The target was a type II toxin-antitoxin system HicA family toxin from unclassified Planctomycetota: MAERVPFGLVLELLESHGWRLQRIVQPYRIFTKGRELPILIPVEDKMVSTVYVDKIERILRTEGESE

The starting binder was a 126-residue nanobody: QVQLQESGGGLVQAGGSLRLSCAASGGTLSDYVMAWFRQAPGKAREFAAGIWWDVGITDYEDSVKGRFTISRDNAKNTMYLQMNSLKPEDTAVYYCAAEDPGDHPVIILRSSLGYWGKGTQVTVSS

Co-folded model of the target and the binder:
Amino acid sequence: MAERVPFGLVLELLESHGWRLQRIVQPYRIFTKGRELPILIPVEDKMVSTVYVDKIERILRTEGESE
Amino acid sequence: QVQLQESGGGLVQAGGSLRLSCAASGGTLSDYVMAWFRQAPGKAREFAAGIWWDVGITDYEDSVKGRFTISRDNAKNTMYLQMNSLKPEDTAVYYCAAEDPGDHPVIILRSSLGYWGKGTQVTVSS
């Protein structure tokens, strides 16, 4: 059974690292931060698959190490 | 191994248009995430336009939105950036970049883009 996380928690995580939701092109939420390549996150039923959450967390961990 | 080469840069008056090309060799771009970045003198390289081909999404930095159009011709293995209504602040070296997204095609950082062209200069005179 694939696990999913509420998008609201993913949004809070990304915002705490300076990412902002810029626009929605269903099923994707498009996040931007400064000069970076946008991140496209698929959202279904207000949920995000843990596959994408795991990758987001790795990205944010790597970003924090560089800051 | 994919190699990218930009072309189409040059000098143009404000209000004019240019079309940049990014030709790929050494591999096909079929499912790659691709983007244009630009670097003005004395500034950091910045995202300008991106195309997520497999998911059918394009996106643009706010200052170019409505003026720039990214597209791709898979038969020619080439990405394009149509730049209209050019302004002096668009003056920069423009780089194309690409990466195979693997199993998660929608979440890629700029630092993970492994293929970059050498850049093409765009100069917009007032």

The nanobody's framework met the target's loop at R35 to P38, its CDR2 lay across strand residues R23, V25, Y28 and L40, and its CDR3 reached helical residues from V51 to I59. Numbering is sequential along each chain. All structures and binding effects here were computed, not measured. Each trial modified the template, the best design up to that point.

## Trial 1: W52I/I57W/I108A/R110M

In CDR2, W52 rested on target L37, P38 and L40, and I57 on target V25, Y28 and L40. In CDR3, I108 touched target L37, while R110 sat near the like-charged target R35. Relative to the template, these substitutions seemed to strongly disfavor complex formation. The variant could not be placed reliably, perhaps because its hydrophobic side chains no longer matched the surface.

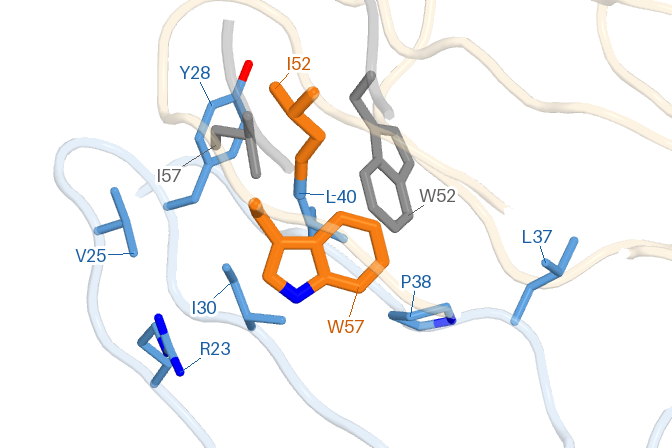
I57W and W52I near target Y28, L37 and L40, with old side chains gray, new ones orange and target residues blue. Here and below, any dashes link polar atoms that lie close in one sampled model; some don't hold up in repeat predictions, and the text doesn't count them.

## Trial 2: L109R

CDR3's L109 lay against I59 on the target's helix. In the predictions, the variant performed worse than the template. The arginine hydrogen-bonded to target T62, but a long, charged side chain probably suited the hydrophobic I59 poorly.

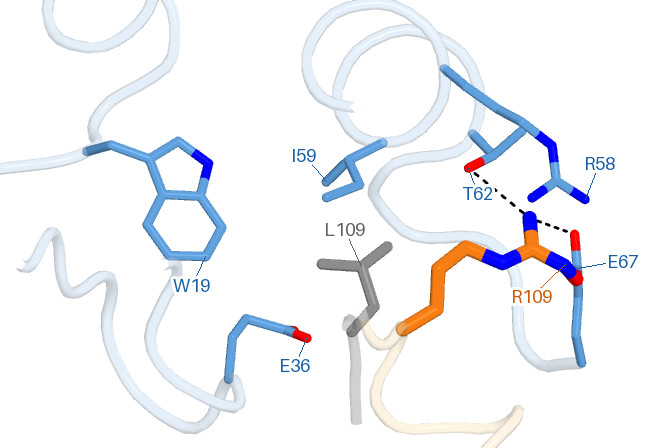
L109R near target R58, I59 and T62.

## Trial 3: W52Y/I108P/R110T

Binder W52 covered target L37, P38 and L40, with binder I108 also on L37 and binder R110 near target R35. Bearing these substitutions, the binder was predicted to bind less strongly. Its placement was uncertain. Tyrosine may cover less of the patch than tryptophan, though any of the three could be responsible.

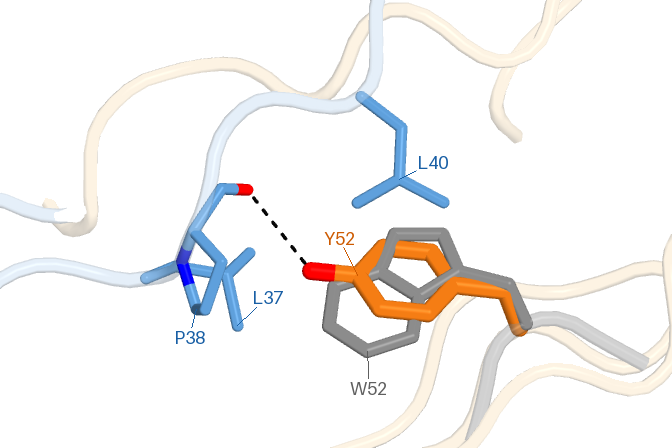
W52Y beside target L37, P38 and L40.

## Trial 4: I57P

Binder I57 nestled against V25, Y28 and L40 on the target's strands. Proline here seemed to strongly disfavor complex formation in the model, and no dependable arrangement emerged. It has less reach than isoleucine and restricts the backbone, so it may have both lost contact and distorted CDR2.

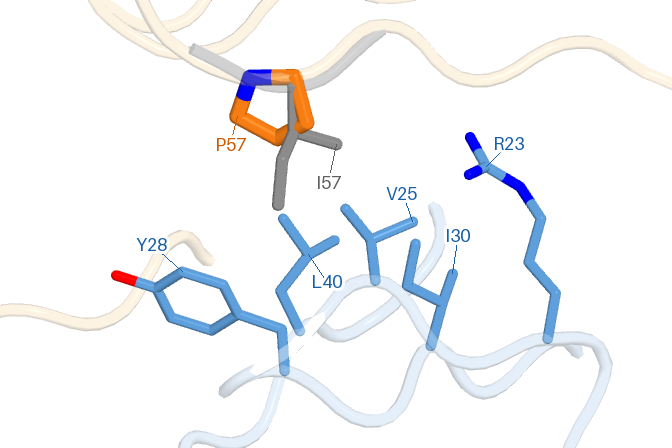
I57P, overlaid on the template's pose, with target V25, Y28 and L40.

## Trial 5: I57L/D59L/R110K

Besides I57 on the target's strands and R110 near target R35, this trial changed CDR2's D59, which formed a salt bridge with target R23. The variant's predicted performance fell below the template's, and its position was unresolved. Leucine cannot pair with arginine, making the salt bridge a plausible loss.

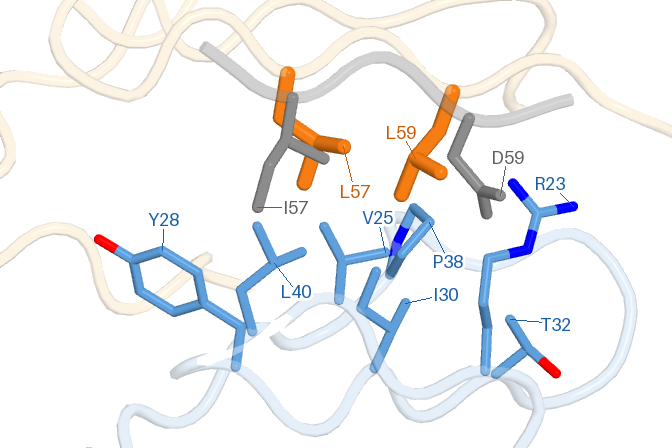
I57L and D59L near target R23, V25, Y28 and L40.

## Trial 6: A35V

CDR1's A35 only grazed target L37. With valine there, the binder was expected to bind less strongly. No clear binding geometry emerged, so contacts offered no explanation, although the branched side chain may have crowded its neighbors.

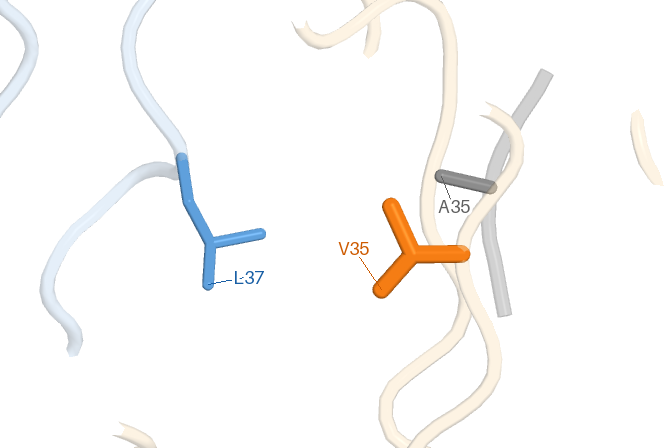
A35V next to target L37.

## Trial 7: V33D/T58E/D59Y/H104N

Binder V33 had no consistent partner. In CDR2, T58's backbone hydrogen-bonded to target R23 and D59 paired with its charge, while CDR3's H104 touched target V51. The set seemed to disfavor complex formation in the model, leaving the placement in doubt. If losing D59 mattered, a glutamate next door apparently did not make up for it.

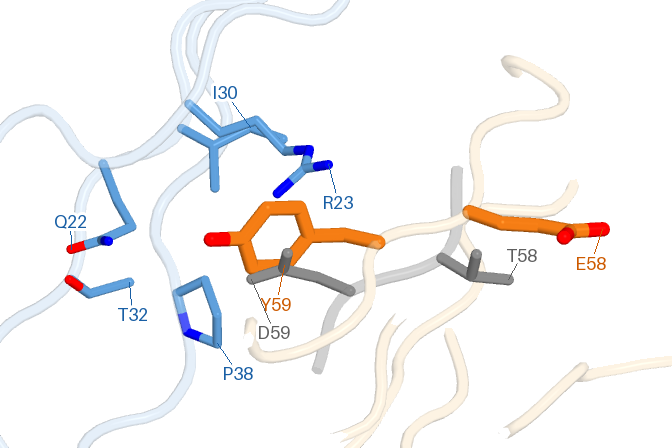
D59Y and T58E near target Q22 and R23.

## Trial 8: V106P/L109T/S112Y

In CDR3, V106 shared a backbone hydrogen bond with target L40 and touched target L40, P42 and Y52. Binder L109 met target I59, and binder S112 had no regular partner. Against the target, this variant was predicted to perform better, and it became the template.

The binder settled differently, with its Y112 against target I59 and neither P106 nor T109 in lasting contact. Proline may have helped shape the loop while tyrosine took over the hydrophobic contact, but their effects could not be separated.

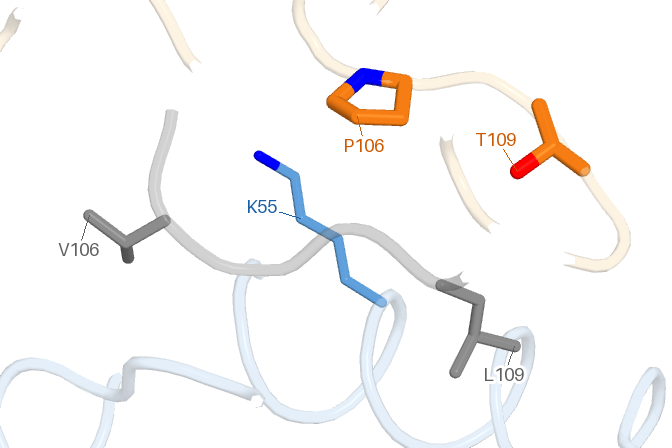
V106P and L109T with target K55, the old binder overlaid on the new pose.

## Trial 9: D59K/R110I/L113N

Binder D59 paired with target R23, binder R110 now brushed target T62, and binder L113 leaned on target L37. With these substitutions, predicted binding was much weaker, and the complex was poorly defined. Lysine would face a like charge at R23, and asparagine would offer L37 a polar neighbor, both plausible penalties.

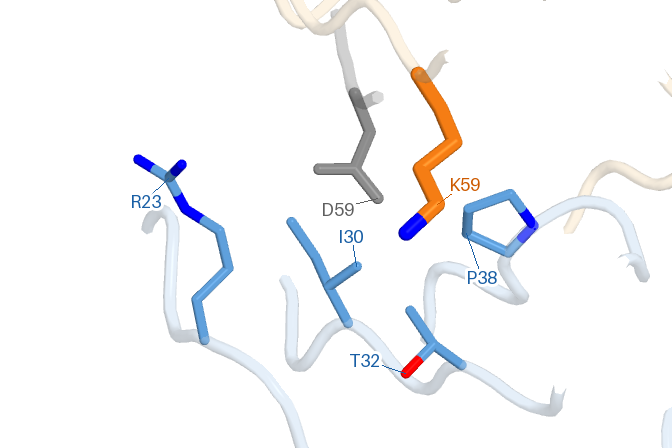
D59K near target R23, I30 and T32.

## Trial 10: A35S/P105E/R110I

All three binder residues made only glancing contacts: A35 with target L37, P105 with target K55, and R110 with target T62. Replacing them seemed to strongly disfavor the modelled complex, which had no trustworthy arrangement. Such light contacts did not explain the drop, though losing proline might have loosened CDR3.

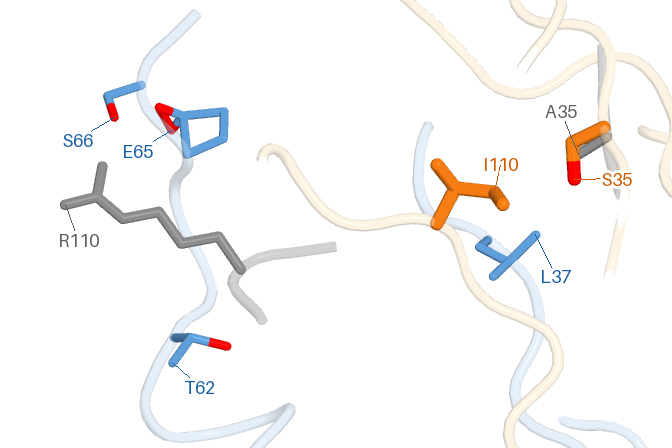
R110I and A35S, overlaid on the template's pose, with target L37 and T62.

## Trial 11: I57T/I108Y/Y112I

Binder I57 sat on the target's strands, while CDR3's I108 and Y112 touched target R58 and I59, respectively. The variant performed far worse than the template in the predictions and could not be positioned with confidence. A smaller, polar residue at binder position 57 may have contributed, as may the redistributed bulk in CDR3.

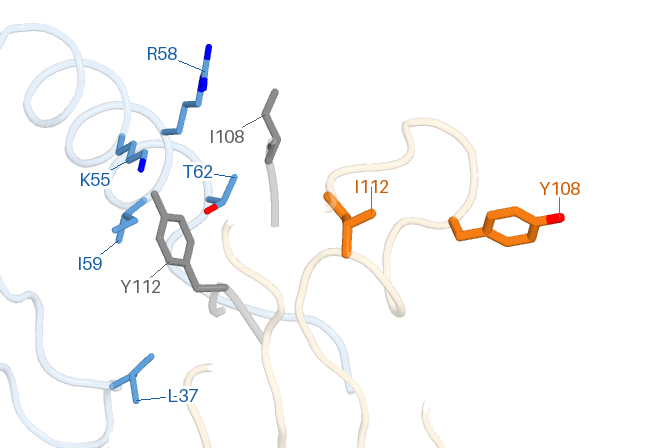
Y112I and I108Y, overlaid on the template's pose, with target R58 and I59.

## Trial 12: P106V/T109L/R110E

This trial restored the starting residues at binder P106 and T109, neither in regular contact, and reversed the charge of R110, which skimmed target T62. The binder was predicted to bind much less strongly, with no settled orientation. Either the reversions undid a useful loop shape or glutamate was unwelcome, or possibly both.

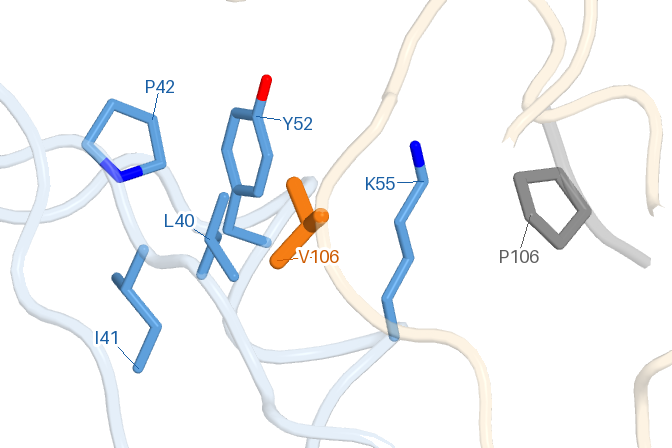
P106V, overlaid on the template's pose, with target L40, P42 and Y52.

## Trial 13: I107P/I108V/R110T/Y112R

In CDR3, I107 brushed target R58 and I108 rested against it, while R110 grazed target T62 and Y112 lay on target I59. Relative to the template, these substitutions seemed to favor complex formation in the model, and all were carried forward.

The binder moved again. Its P107 and V108 met target Y52, its T110 lightly touched target L37 and I59, and its R112 found no lasting partner. Three consecutive prolines may have stiffened CDR3 and presented compact, nonpolar surfaces to the tyrosine ring.

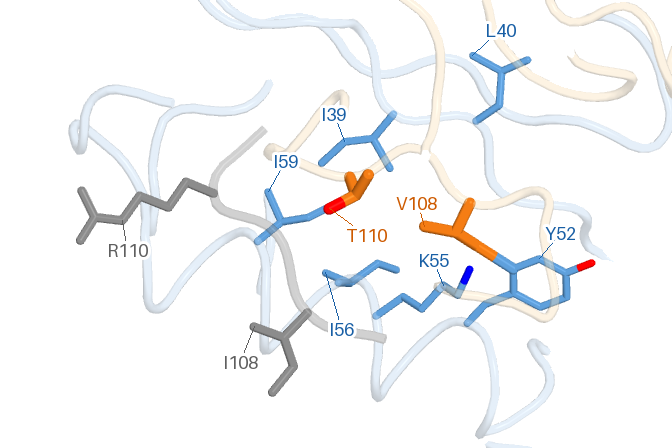
I108V and R110T with target Y52, K55 and I59, the old binder overlaid on the new pose.

## Trial 14: V55L/P105Y/T110D

CDR2's V55 touched target Y28. In CDR3, P105 skimmed target K55, and T110 skimmed target L37 and I59. The variant's computed performance was far below the template's, and its placement was unreliable. Aspartate would put a charge beside hydrophobic residues, and tyrosine would shorten the proline run, so either could have hurt.

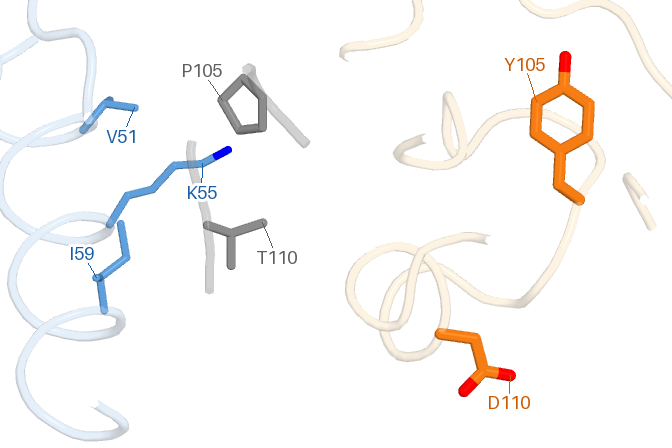
P105Y and T110D, overlaid on the template's pose, with target V51, K55 and I59.

## Trial 15: W52V/P107Y/S111L/R112K

Binder W52 covered target L37, P38 and L40, and binder P107 met target Y52. Binder S111 just reached target I59, while R112 was unpartnered. Bearing these substitutions, the binder was expected to bind far less strongly, and no firm picture of the complex emerged. Shrinking the tryptophan and replacing the proline were the likeliest causes.

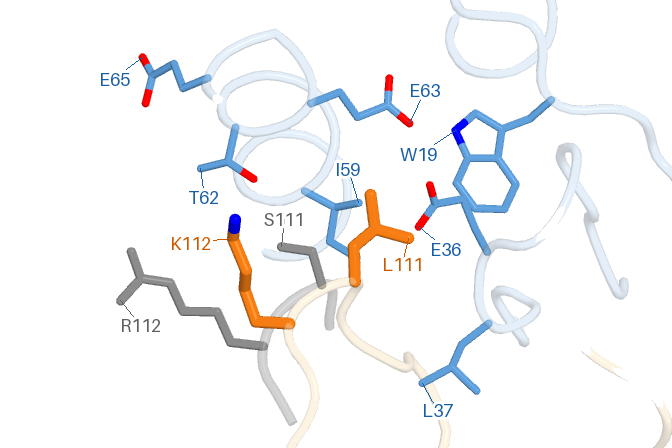
S111L and R112K near target I59, T62 and E63.

## Trial 16: R112S

CDR3's R112 had no consistent contact with the target. Returning it to serine seemed to favor the modelled complex, and the substitution was kept. The serine hydrogen-bonded to target K55, while binder P107 gained contacts with target I39 and I56, and binder T109 with target I59. Removing a bulky positive charge near K55 probably let the loop sit closer.

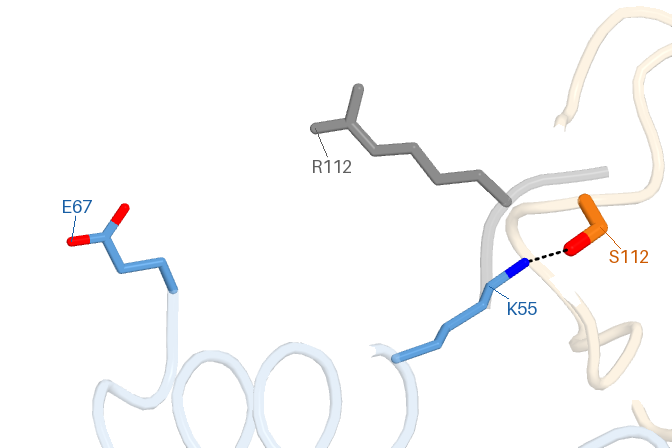
R112S with target K55 and E67.

## What the target wants

The best design, from trial 16, differed from the start by V106P/I107P/I108V/L109T/R110T, and was predicted to bind far better, with a confidently modelled interface: QVQLQESGGGLVQAGGSLRLSCAASGGTLSDYVMAWFRQAPGKAREFAAGIWWDVGITDYEDSVKGRFTISRDNAKNTMYLQMNSLKPEDTAVYYCAAEDPGDHPPPVTTSSLGYWGKGTQVTVSS

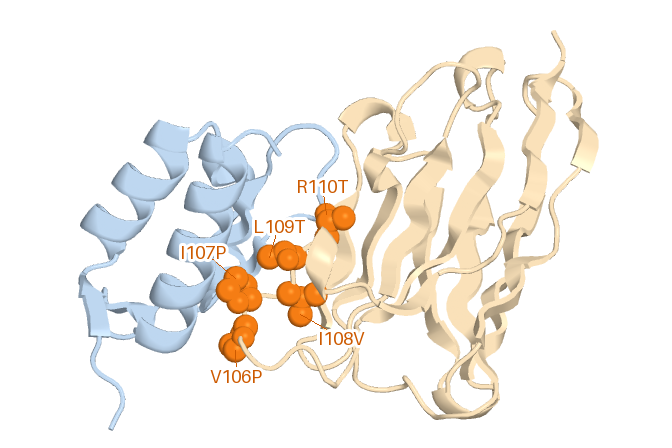
The final complex, with the target pale blue, the binder pale orange and changed side chains as orange spheres.

The predictions favored keeping the original hydrophobic contacts: binder F47, W52 and L113 around target L37, and binder V55 and I57 against target Y28. They also favored an acidic residue at binder position 59 opposite target R23. Every variant that changed W52, I57 or D59 fared worse, although only I57P was tested alone.

Along the target's helix, the predictions favored a compact, proline-rich CDR3, with P106 and P107 against target Y52 and T109 against target I39 and I59. Short polar side chains completed the interface: binder D103 formed a salt bridge and S112 a hydrogen bond with target K55, while binder T110 hydrogen-bonded to target E36 and the backbone of target L37.

The clearest binder substitutions to avoid, each predicted to be unfavorable on its own, were proline at 57, valine at 35, and arginine at 109 or, compared with serine, at 112.